# Substitutions in an antibody Fv against a DUF1488 family protein

The target is a DUF1488 family protein from Gammaproteobacteria.

Target sequence: MSVQTQCVMRKYDVVGTMFYAFNNHKHQELFSETISATSHDEAEDHYRELVAEQCEMRSLELDRIELKFVIDLDAAESGESWEKVFGVDEAAH

Starting Fv, numbered sequentially along each chain: VH: EVQLVQSGAEVKKPGSSVKVSCKASGGTAKYYFISWVRQAPGQGLEWMGAILPVVRTANYAQKFQGRVTITADESTSTAYMELSSLRSEDTAVYYCARSDVVHDALEYWGQGTLVTVSS VL: NFMLTQPHSVSESPGKTVTISCTRSSGSIDDYSIQWYQQRPGSAPTTVIYWDSKRASGVPDRFSGSIDSSSNSASLTISGLKTEDEADYYCQSFLNNHLKIIFGGGTKLTVL

The two are predicted to dock like this:
Amino acid sequence: MSVQTQCVMRKYDVVGTMFYAFNNHKHQELFSETISATSHDEAEDHYRELVAEQCEMRSLELDRIELKFVIDLDAAESGESWEKVFGVDEAAH
Amino acid sequence: EVQLVQSGAEVKKPGSSVKVSCKASGGTAKYYFISWVRQAPGQGLEWMGAILPVVRTANYAQKFQGRVTITADESTSTAYMELSSLRSEDTAVYYCARSDVVHDALEYWGQGTLVTVSS
Amino acid sequence: NFMLTQPHSVSESPGKTVTISCTRSSGSIDDYSIQWYQQRPGSAPTTVIYWDSKRASGVPDRFSGSIDSSSNSASLTISGLKTEDEADYYCQSFLNNHLKIIFGGGTKLTVL
């Protein structure tokens, strides 16, 4: 990889659904956050940390997260491709 | 609440193109998709692609990649689907549908646009 | 390519219960939510179930959705069948992300 600034922070909207138990009942809850990160993967990692904090603060037993998408808001504003905006691998065609 | 109104029926020759419009009214969700779904006579539902209007970027089903173009004009709340190189098997009702990210479902459907491709 | 497999048709008498299956052939049924749609002749589809088991607004509670992880399938169950339930029913999920939608092949429900 050529030398690029590794400190380029971008804004991501990360949107997912938390599936959890609380007081022996199952719940589904949309959770979205705007996250500053250097990549889609880093934004997703930070998002998962935020979900863990939510579950700890609210005493929720997390079953799973259904990640909906991760949007690179800077790429979207710049008119970049679907692949760059959502961070998807074109090789999966 | 949300209403989707599509352009009228079209009769086309093989090899030509069609562009169907879908105008939305109502709705305030930040993130939603406008999908295009077609249904050939007597057949099931077939997803063609979608656009997230806030980012103006479209995603396509592999079957239609290269033949379909989906666009949106957020200022007029209108999405468009253009299908090129039409063949007789493209004869179908074409629906636009809106999914709110919150529900995962295609909650609002247009009335459908019949496109007939015949010689 | 029917990633989601449904029976072509089912039939049952008024007042009885019917179950329509939707089996995922690749990937886990648990990875993405399952939606169900009803389509009456000449009309656009309407949502019946989303998030596996949540009824859409205005849908009677005799409609229910469920997931069976062991058979990698989802089910739409309609109890107390009425003649107005006669329609085509489609399941829907997502491919390897929430960006691509897949539909089941559809099931024609006949109420005898």
């Amino acid at each position: 990889m050529s030398v690029q600034t590794q400190c380029v922070m971008r804004k991501y909207d990360v949107v997912g659904t938390m599936f959890y138990a609380f007081n022996n009942h199952k719940h589904q809850e949309l959770f979205s956050e705007t996250i500053s990160a250097t990549s889609h993967d880093e934004a997703e990692d930070h998002y998962r940390e935020l979900v863990a904090e939510q579950c700890e603060m609210r005493s929720l037993e997390l079953d799973r997260i259904e990640l909906k998408f991760v949007i690179d808001l800077d790429a979207a504003e710049s008119g970049e491709s679907w692949e760059k905006v959502f961070g998807v691998d074109e090789a999966a065609h | 609440e949300v209403q989707l109104v599509q352009s009228g029926a079209e009769v086309k020759k093989p090899g030509s193109s069609v562009k169907v419009s879908c105008k939305a009214s109502g709705g305030t969700a930040k993130y939603y998709f406008i999908s295009w779904v077609r249904q050939a006579p007597g057949q099931g539902l077939e997803w063609m692609g979608a656009i997230l209007p806030v980012v103006r970027t479209a995603n396509y089903a592999q079957k239609f990649q290269g033949r379909v173009t989906i666009t949106a004009d957020e200022s007029t709340s209108t999405a468009y689907m253009e299908l090129s190189s039409l063949r007789s098997e493209d004869t179908a009702v074409y629906y636009c549908a809106r999914s709110d990210v919150v529900h995962d479902a295609l909650e609002y459907w247009g009335q459908g646009t019949l496109v007939t491709v015949s010689s | 390519n029917f990633m989601l497999t449904q029976p072509h048709s089912v039939s049952e008498s008024p007042g009885k219960t019917v179950t329509i299956s939707c089996t995922r052939s690749s990937g886990s049924i648990d990875d993405y939510s399952i939606q169900w749609y009803q389509q009456r002749p000449g009309s656009a589809p309407t949502t019946v179930i989303y998030w596996d088991s949540k009824r859409a607004s205005g849908v009677p509670d005799r409609f229910s959705g469920s997931i069976d992880s062991s058979s990698n399938s989802a089910s739409l169950t309609i109890s107390g069948l009425k003649t107005e339930d006669e329609a085509d029913y489609y399941c829907q999920s997502f491919l390897n992300n929430h960006l691509k939608i897949i539909f089941g092949g559809g099931t024609k429900l006949t109420v005898l």

All structures and effects here come from computational predictions of the interface, and none is measured.

## Heavy L52I + V101A

Heavy L52I + V101A is predicted to weaken binding relative to the starting Fv, which remains the parent sequence. In CDR-H2, Ile52 keeps the leucine's contact with target Phe86 and adds target Phe69 and Trp82, although heavy Thr57 leaves that tryptophan. In CDR-H3, Val101 rests against target Phe69, whereas alanine only grazes the area. The smaller side chain may cost more than the isoleucine gains, but the two effects cannot be separated.

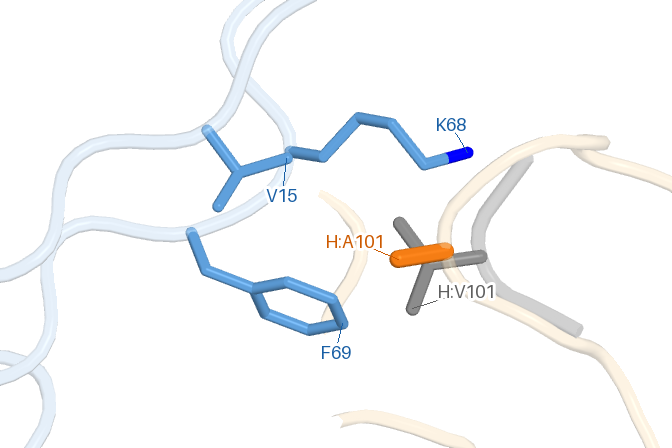
Heavy V101A, with the old side chain in gray, the new one in orange, and target Val15, Lys68 and Phe69 in blue. These views use one predicted model apiece and draw its polar contacts as dashes; only those that persist from model to model count as bonds in the text.

## Light W51T

Light W51T leaves predicted affinity about the same and is not kept. Trp51, in CDR-L2, lies against target Gln28, while threonine finds no lasting partner. Light His98 also loses its hydrogen bond to target Glu66 and its packing with target Lys68, so these contacts seem to contribute little in this background.

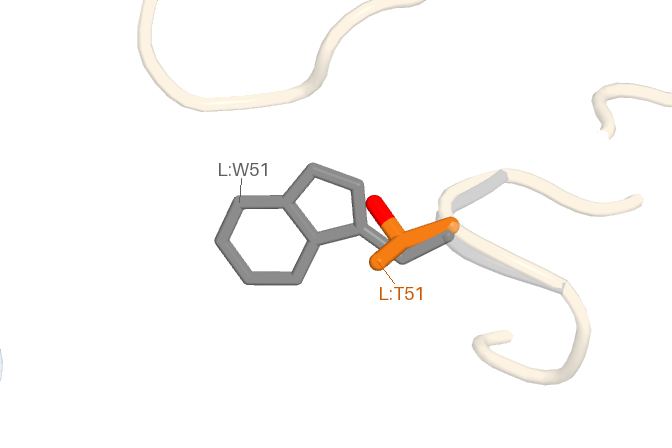
Light W51T, with the old binder superimposed on the new pose and no target residue near enough to draw.

## Heavy T57P + D104Y

Predicted affinity falls sharply with heavy T57P + D104Y. In the parent sequence, Thr57 of CDR-H2 touches target Trp82, and Asp104 of CDR-H3 forms a salt bridge with target Lys68. The candidate cannot be placed reliably on the target, so its contacts are unknown. Proline constrains the backbone and tyrosine removes the charge, and either could be responsible.

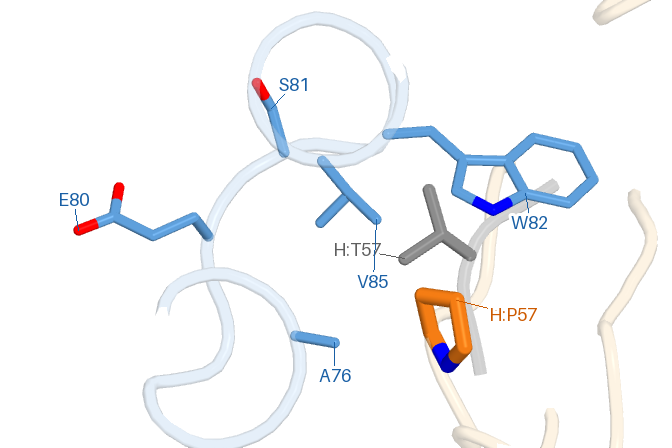
Heavy T57P, shown with target Ala76, Trp82 and Val85.

## Heavy D104R + light W51R

The candidate carrying heavy D104R + light W51R is predicted to bind much more weakly, and its placement is uncertain. Heavy Asp104 sits near the like-charged target Glu66, which arginine might suit, but reversing the charge forfeits the salt bridge to target Lys68 and could repel it. Light Arg51 adds another positive charge where tryptophan meets target Gln28, and may share the blame.

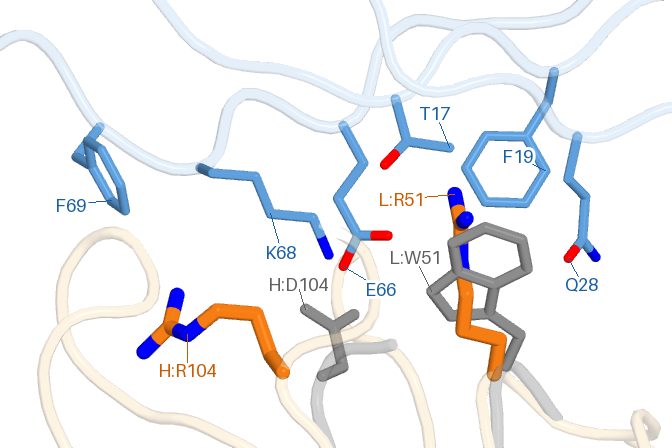
Light W51R and heavy D104R, overlaid on the earlier pose, with target Phe19, Gln28, Glu66 and Lys68.

## Heavy F33Y

The predicted effect of heavy F33Y is negative. Both rings at this CDR-H1 position lie against target Phe69, so the contacts do not explain the difference. One possibility is that the added hydroxyl is poorly accommodated in nonpolar surroundings.

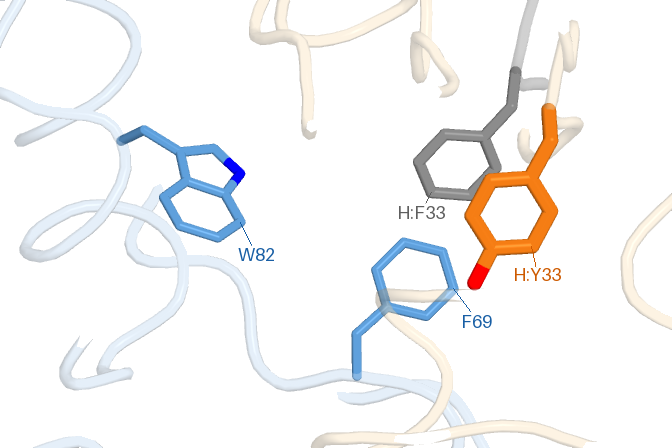
Heavy F33Y beside target Phe69 and Trp82.

## Light N96I

Light N96I is predicted to strengthen binding and joins the parent sequence. Asn96, in CDR-L3, has no stable contact, whereas isoleucine reaches target Trp82, Val88 and His93. Nearby, light Lys100 gains packing against target Glu90. A branched hydrocarbon probably suits this largely nonpolar patch better than an amide does.

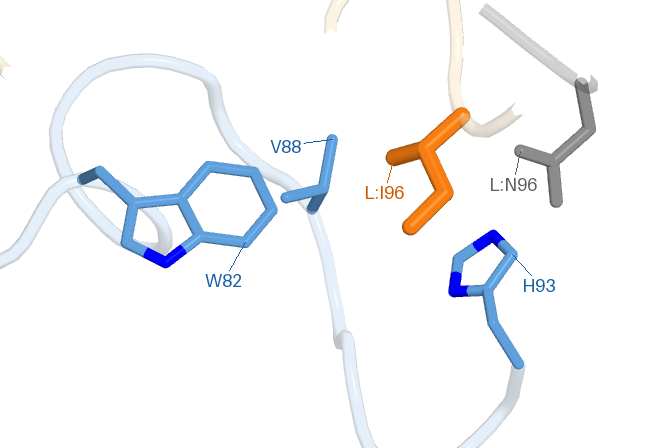
Light N96I with target Trp82, Val88 and His93.

## Light K100N

With light K100N, predicted affinity drops steeply. Lys100 in CDR-L3 lies along target Trp82 and Glu90 and forms a salt bridge with the glutamate. Asparagine, shorter and neutral, holds neither. Heavy Phe33 gains aromatic contacts, but light Ile96 loses target Val88 and light His98 loses its hydrogen bond to target Glu66, suggesting that lysine helps seat the whole loop.

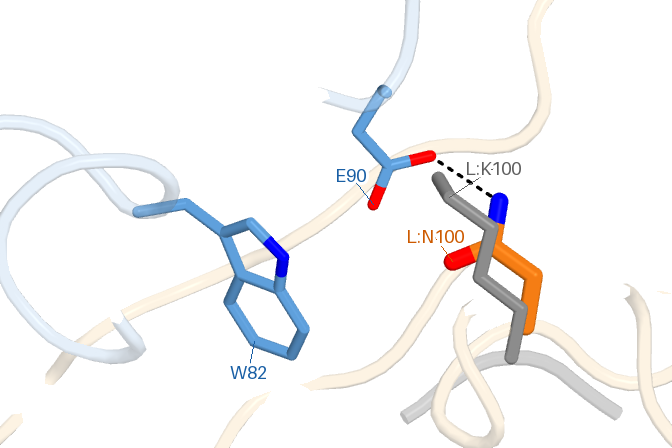
Light K100N near target Trp82 and Glu90.

## Heavy Y31N

Heavy Y31N is predicted to bind far worse than the parent sequence. Tyr31, in CDR-H1, hydrogen-bonds to target Asp13 and also lies against target Val15, Phe69 and Ile71. No dependable arrangement emerges for the candidate. Asparagine can donate a hydrogen bond, but presumably lacks the reach and broad nonpolar face to do both jobs.

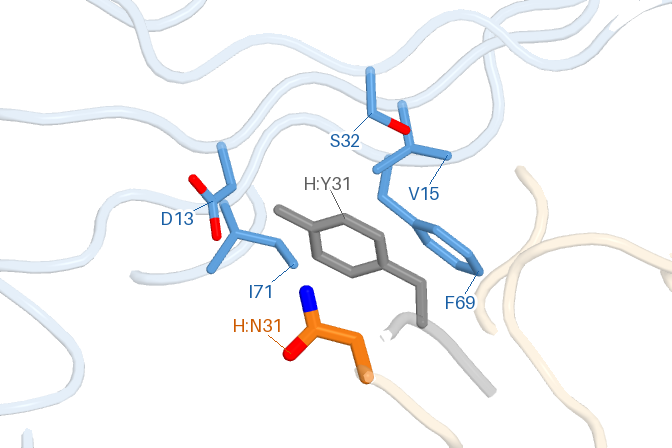
Heavy Y31N with target Asp13, Val15, Phe69 and Ile71.

## Light L99Y

Light L99Y lowers predicted affinity. Leu99 of CDR-L3 sits among target Phe69, Trp82 and Phe86, and tyrosine keeps these partners while adding target Val88. However, light Ile96 loses that same valine, and light Lys100 loses its packing with target Trp82 and Glu90. The larger ring seems to gain its contact at its neighbours' expense.

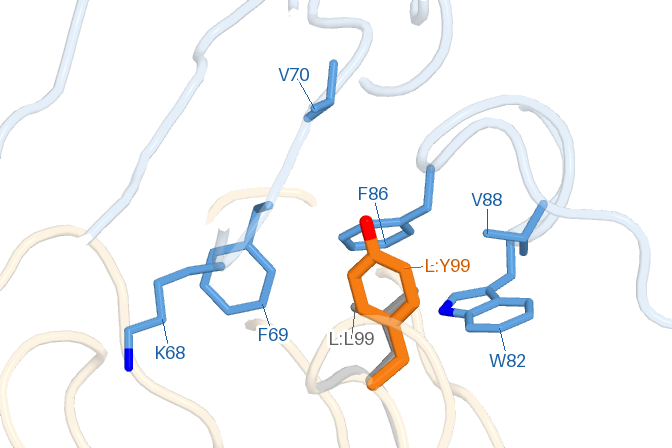
Light L99Y among target Phe69, Trp82, Phe86 and Val88.

## Heavy A58Y + light I96V

The heavy A58Y + light I96V candidate is predicted to bind more tightly and becomes the parent sequence. Heavy position 58, in CDR-H2, only brushes target Trp82 with either side chain. Light Val96 keeps target Trp82 and Val88 but gives up His93.

The Fv also shifts. Heavy Asn59 gains a hydrogen bond to target Trp82, and heavy Val101 and Val102 gain backbone hydrogen bonds to target Lys68, while heavy Leu52 and Thr57 shed some packing. This reseating may explain the gain, though neither substitution can be credited alone.

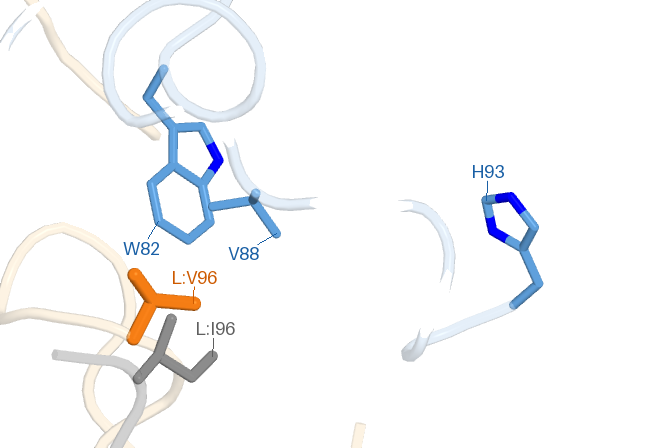
Light I96V with target Trp82, Val88 and His93.

## Heavy N59S + S99D

Predicted affinity rises with heavy N59S + S99D, and both are carried forward. Ser59, in CDR-H2, still touches target Trp82 but lacks the asparagine's hydrogen bond. Position 99, in CDR-H3, has no persistent target contact before or after.

Elsewhere, heavy Phe33 and Thr57 pick up target Phe86, and heavy Leu52 regains target Ile71. The heavy Val102 hydrogen bond disappears, as does the contact of light Val96 with target Val88. The benefit may be indirect, through better nonpolar packing, and cannot be assigned to one substitution.

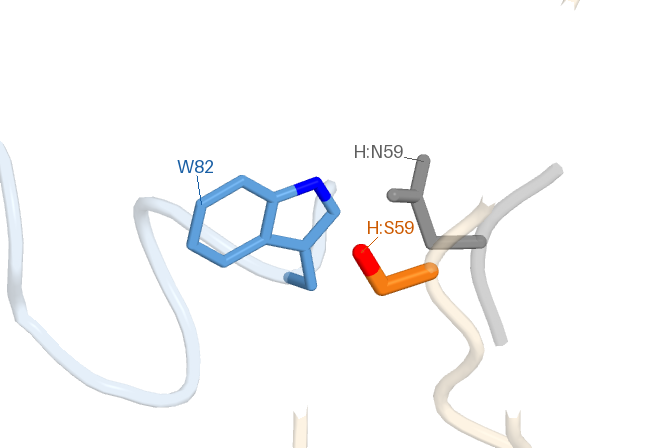
Heavy N59S beside target Trp82.

## Heavy T57L

Heavy T57L is predicted to weaken binding. Leucine touches target Trp82, Val85 and Phe86, just as threonine does. Light Val96 gains target Phe86, but heavy Leu52 and Val55 both lose target Ile71. Although the patch is hydrophobic, extra bulk may lift the rest of CDR-H2 away.

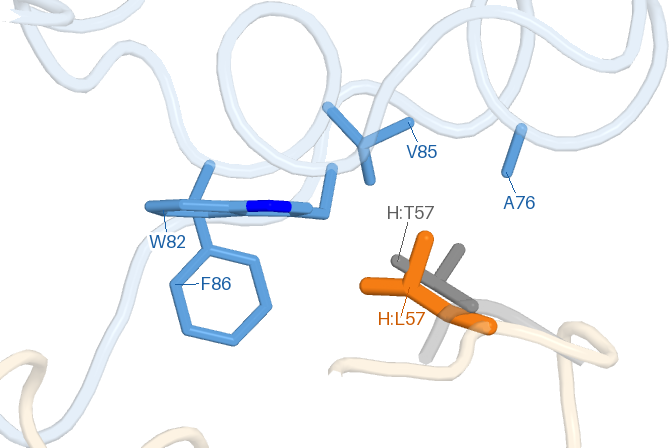
Heavy T57L with target Ala76, Trp82, Val85 and Phe86.

## Heavy F33M + light K100V

Heavy F33M + light K100V has a strongly negative predicted effect. Heavy Phe33 spans target Phe69 and Phe86, while methionine keeps only Phe69. Light Lys100 touches target Trp82 in this parent sequence, and valine makes no lasting contact. Heavy Tyr31 also loses target Phe69, and CDR-H2 loses target Ile71. New light-chain contacts with target Glu66 apparently do not compensate for loosening the aromatic patch, and either substitution could dominate.

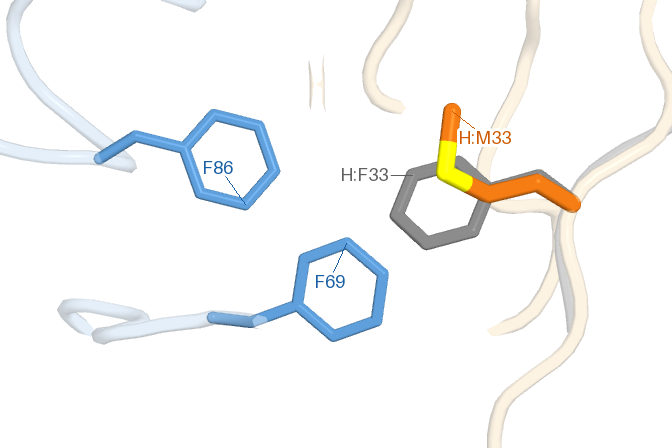
Heavy F33M with target Phe69 and Phe86.

## Heavy D104W + light N97Q

Much weaker binding is predicted for heavy D104W + light N97Q. Heavy Trp104 lies against target Lys68 and Phe69 but cannot form the aspartate's salt bridge. Light Asn97, in CDR-L3, hydrogen-bonds to the backbone of target Leu67 and Lys68, whereas the longer glutamine touches target Val88 instead. Light Trp51 also leaves target Phe19 and Gln28. Together the substitutions exchange polar interactions around Lys68 for packing, which seems a poor trade.

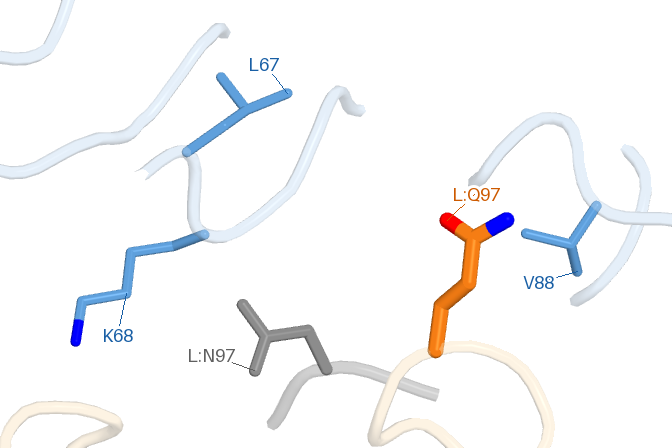
Light N97Q with target Leu67, Lys68 and Val88.

## Heavy T57P + S59N

Heavy T57P + S59N is predicted to bind worse than the parent sequence. Proline keeps target Trp82 but loses the threonine's contacts with Val85 and Phe86. The restored heavy Asn59 touches Trp82 without recovering its hydrogen bond. The Fv moves, gaining contacts at target Glu66 and Lys68 while losing some at Val15, Ile71 and Phe86. Proline may distort CDR-H2, but its effect is not isolated.

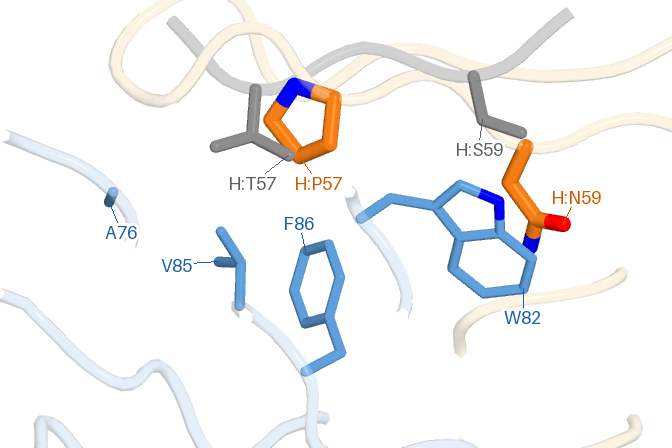
Heavy T57P and S59N with target Ala76, Trp82, Val85 and Phe86.

## Heavy Y31V + light N97E

Predicted affinity falls a long way with heavy Y31V + light N97E, and the modelled complex is too uncertain to interpret. Valine cannot reproduce the tyrosine's hydrogen bond to target Asp13 and offers less surface to target Val15 and Phe69. Glutamate puts a longer, charged side chain where asparagine bonds to the target backbone. Either change could account for the result.

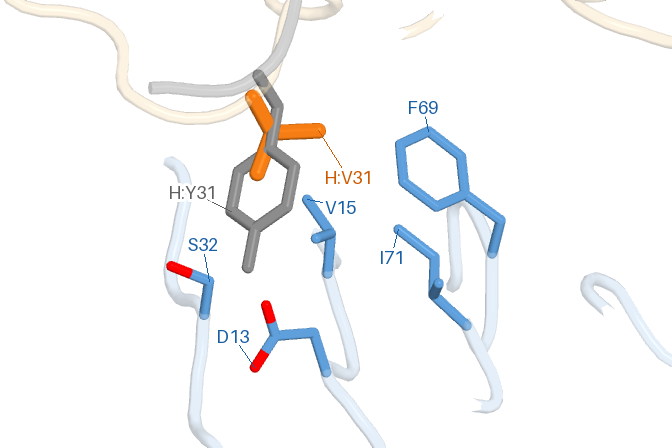
Heavy Y31V with target Asp13, Val15, Phe69 and Ile71.

## Light H98G

Light H98G is predicted to weaken binding greatly. His98, in CDR-L3, rests against target Lys68 and Phe69, and glycine keeps neither contact. Heavy Val101 also loses target Phe69 and heavy Val55 loses target Ile71, despite gains elsewhere at target Leu30 and Val88. Removing the ring probably leaves a gap and may loosen the loop.

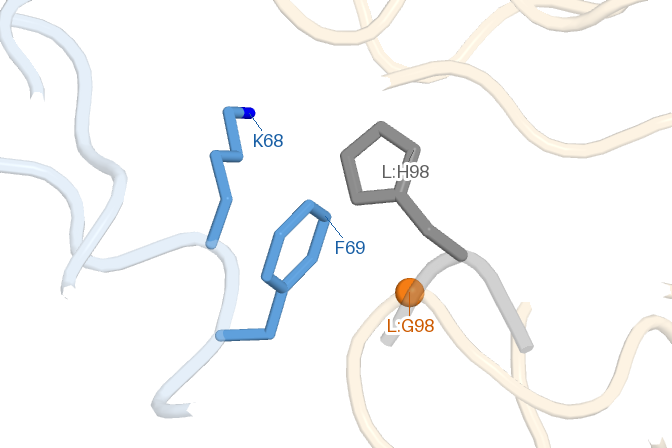
Light H98G beside target Lys68 and Phe69.

## The resulting Fv

The best design overall carries heavy A58Y + N59S + S99D and light N96V, and is predicted to bind far more tightly than the starting Fv.

Final sequence: VH: EVQLVQSGAEVKKPGSSVKVSCKASGGTAKYYFISWVRQAPGQGLEWMGAILPVVRTYSYAQKFQGRVTITADESTSTAYMELSSLRSEDTAVYYCARDDVVHDALEYWGQGTLVTVSS VL: NFMLTQPHSVSESPGKTVTISCTRSSGSIDDYSIQWYQQRPGSAPTTVIYWDSKRASGVPDRFSGSIDSSSNSASLTISGLKTEDEADYYCQSFLVNHLKIIFGGGTKLTVL

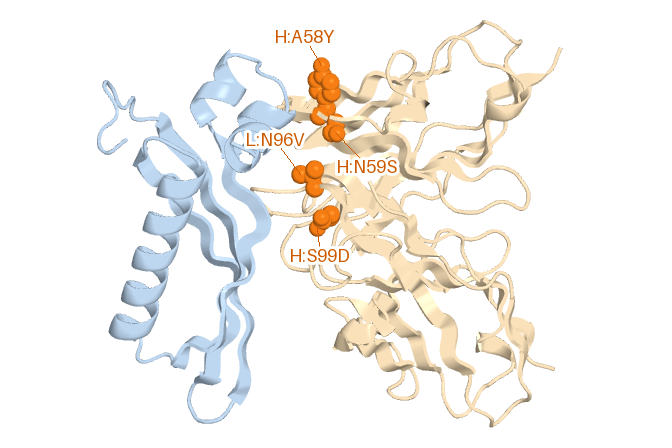
The whole final complex, with the target in pale blue, the binder in pale orange, and side chains that differ from the start as orange spheres.

## What this target wants from a binder

The predictions favor closely fitted, mostly nonpolar cover over target Phe69, Ile71, Trp82 and Phe86. Heavy Phe33, Leu52, Val55, Thr57 and Val101 supply it, along with light Leu99 and a branched hydrophobic residue at light 96. Heavy Tyr58, Ser59 and Asp99 belong to favored pairs, but their individual value is unresolved.

Around that patch, they favor heavy Tyr31 hydrogen-bonding to target Asp13, which also pairs with heavy Lys30. Target Lys68 is met by acidic heavy Asp104, the short amide of light Asn97 and the ring of light His98, although the evidence for the first two comes only from paired substitutions. A long lysine is preferred at light 100, beside target Trp82, even though its salt bridge to target Glu90 does not persist in the final design.

The clearest changes to avoid are shortening heavy Tyr31, light His98 or light Lys100, and enlarging heavy Phe33, heavy Thr57 or light Leu99. At those last positions, a bigger side chain keeps all the old side chain's partners and still lowers predicted affinity.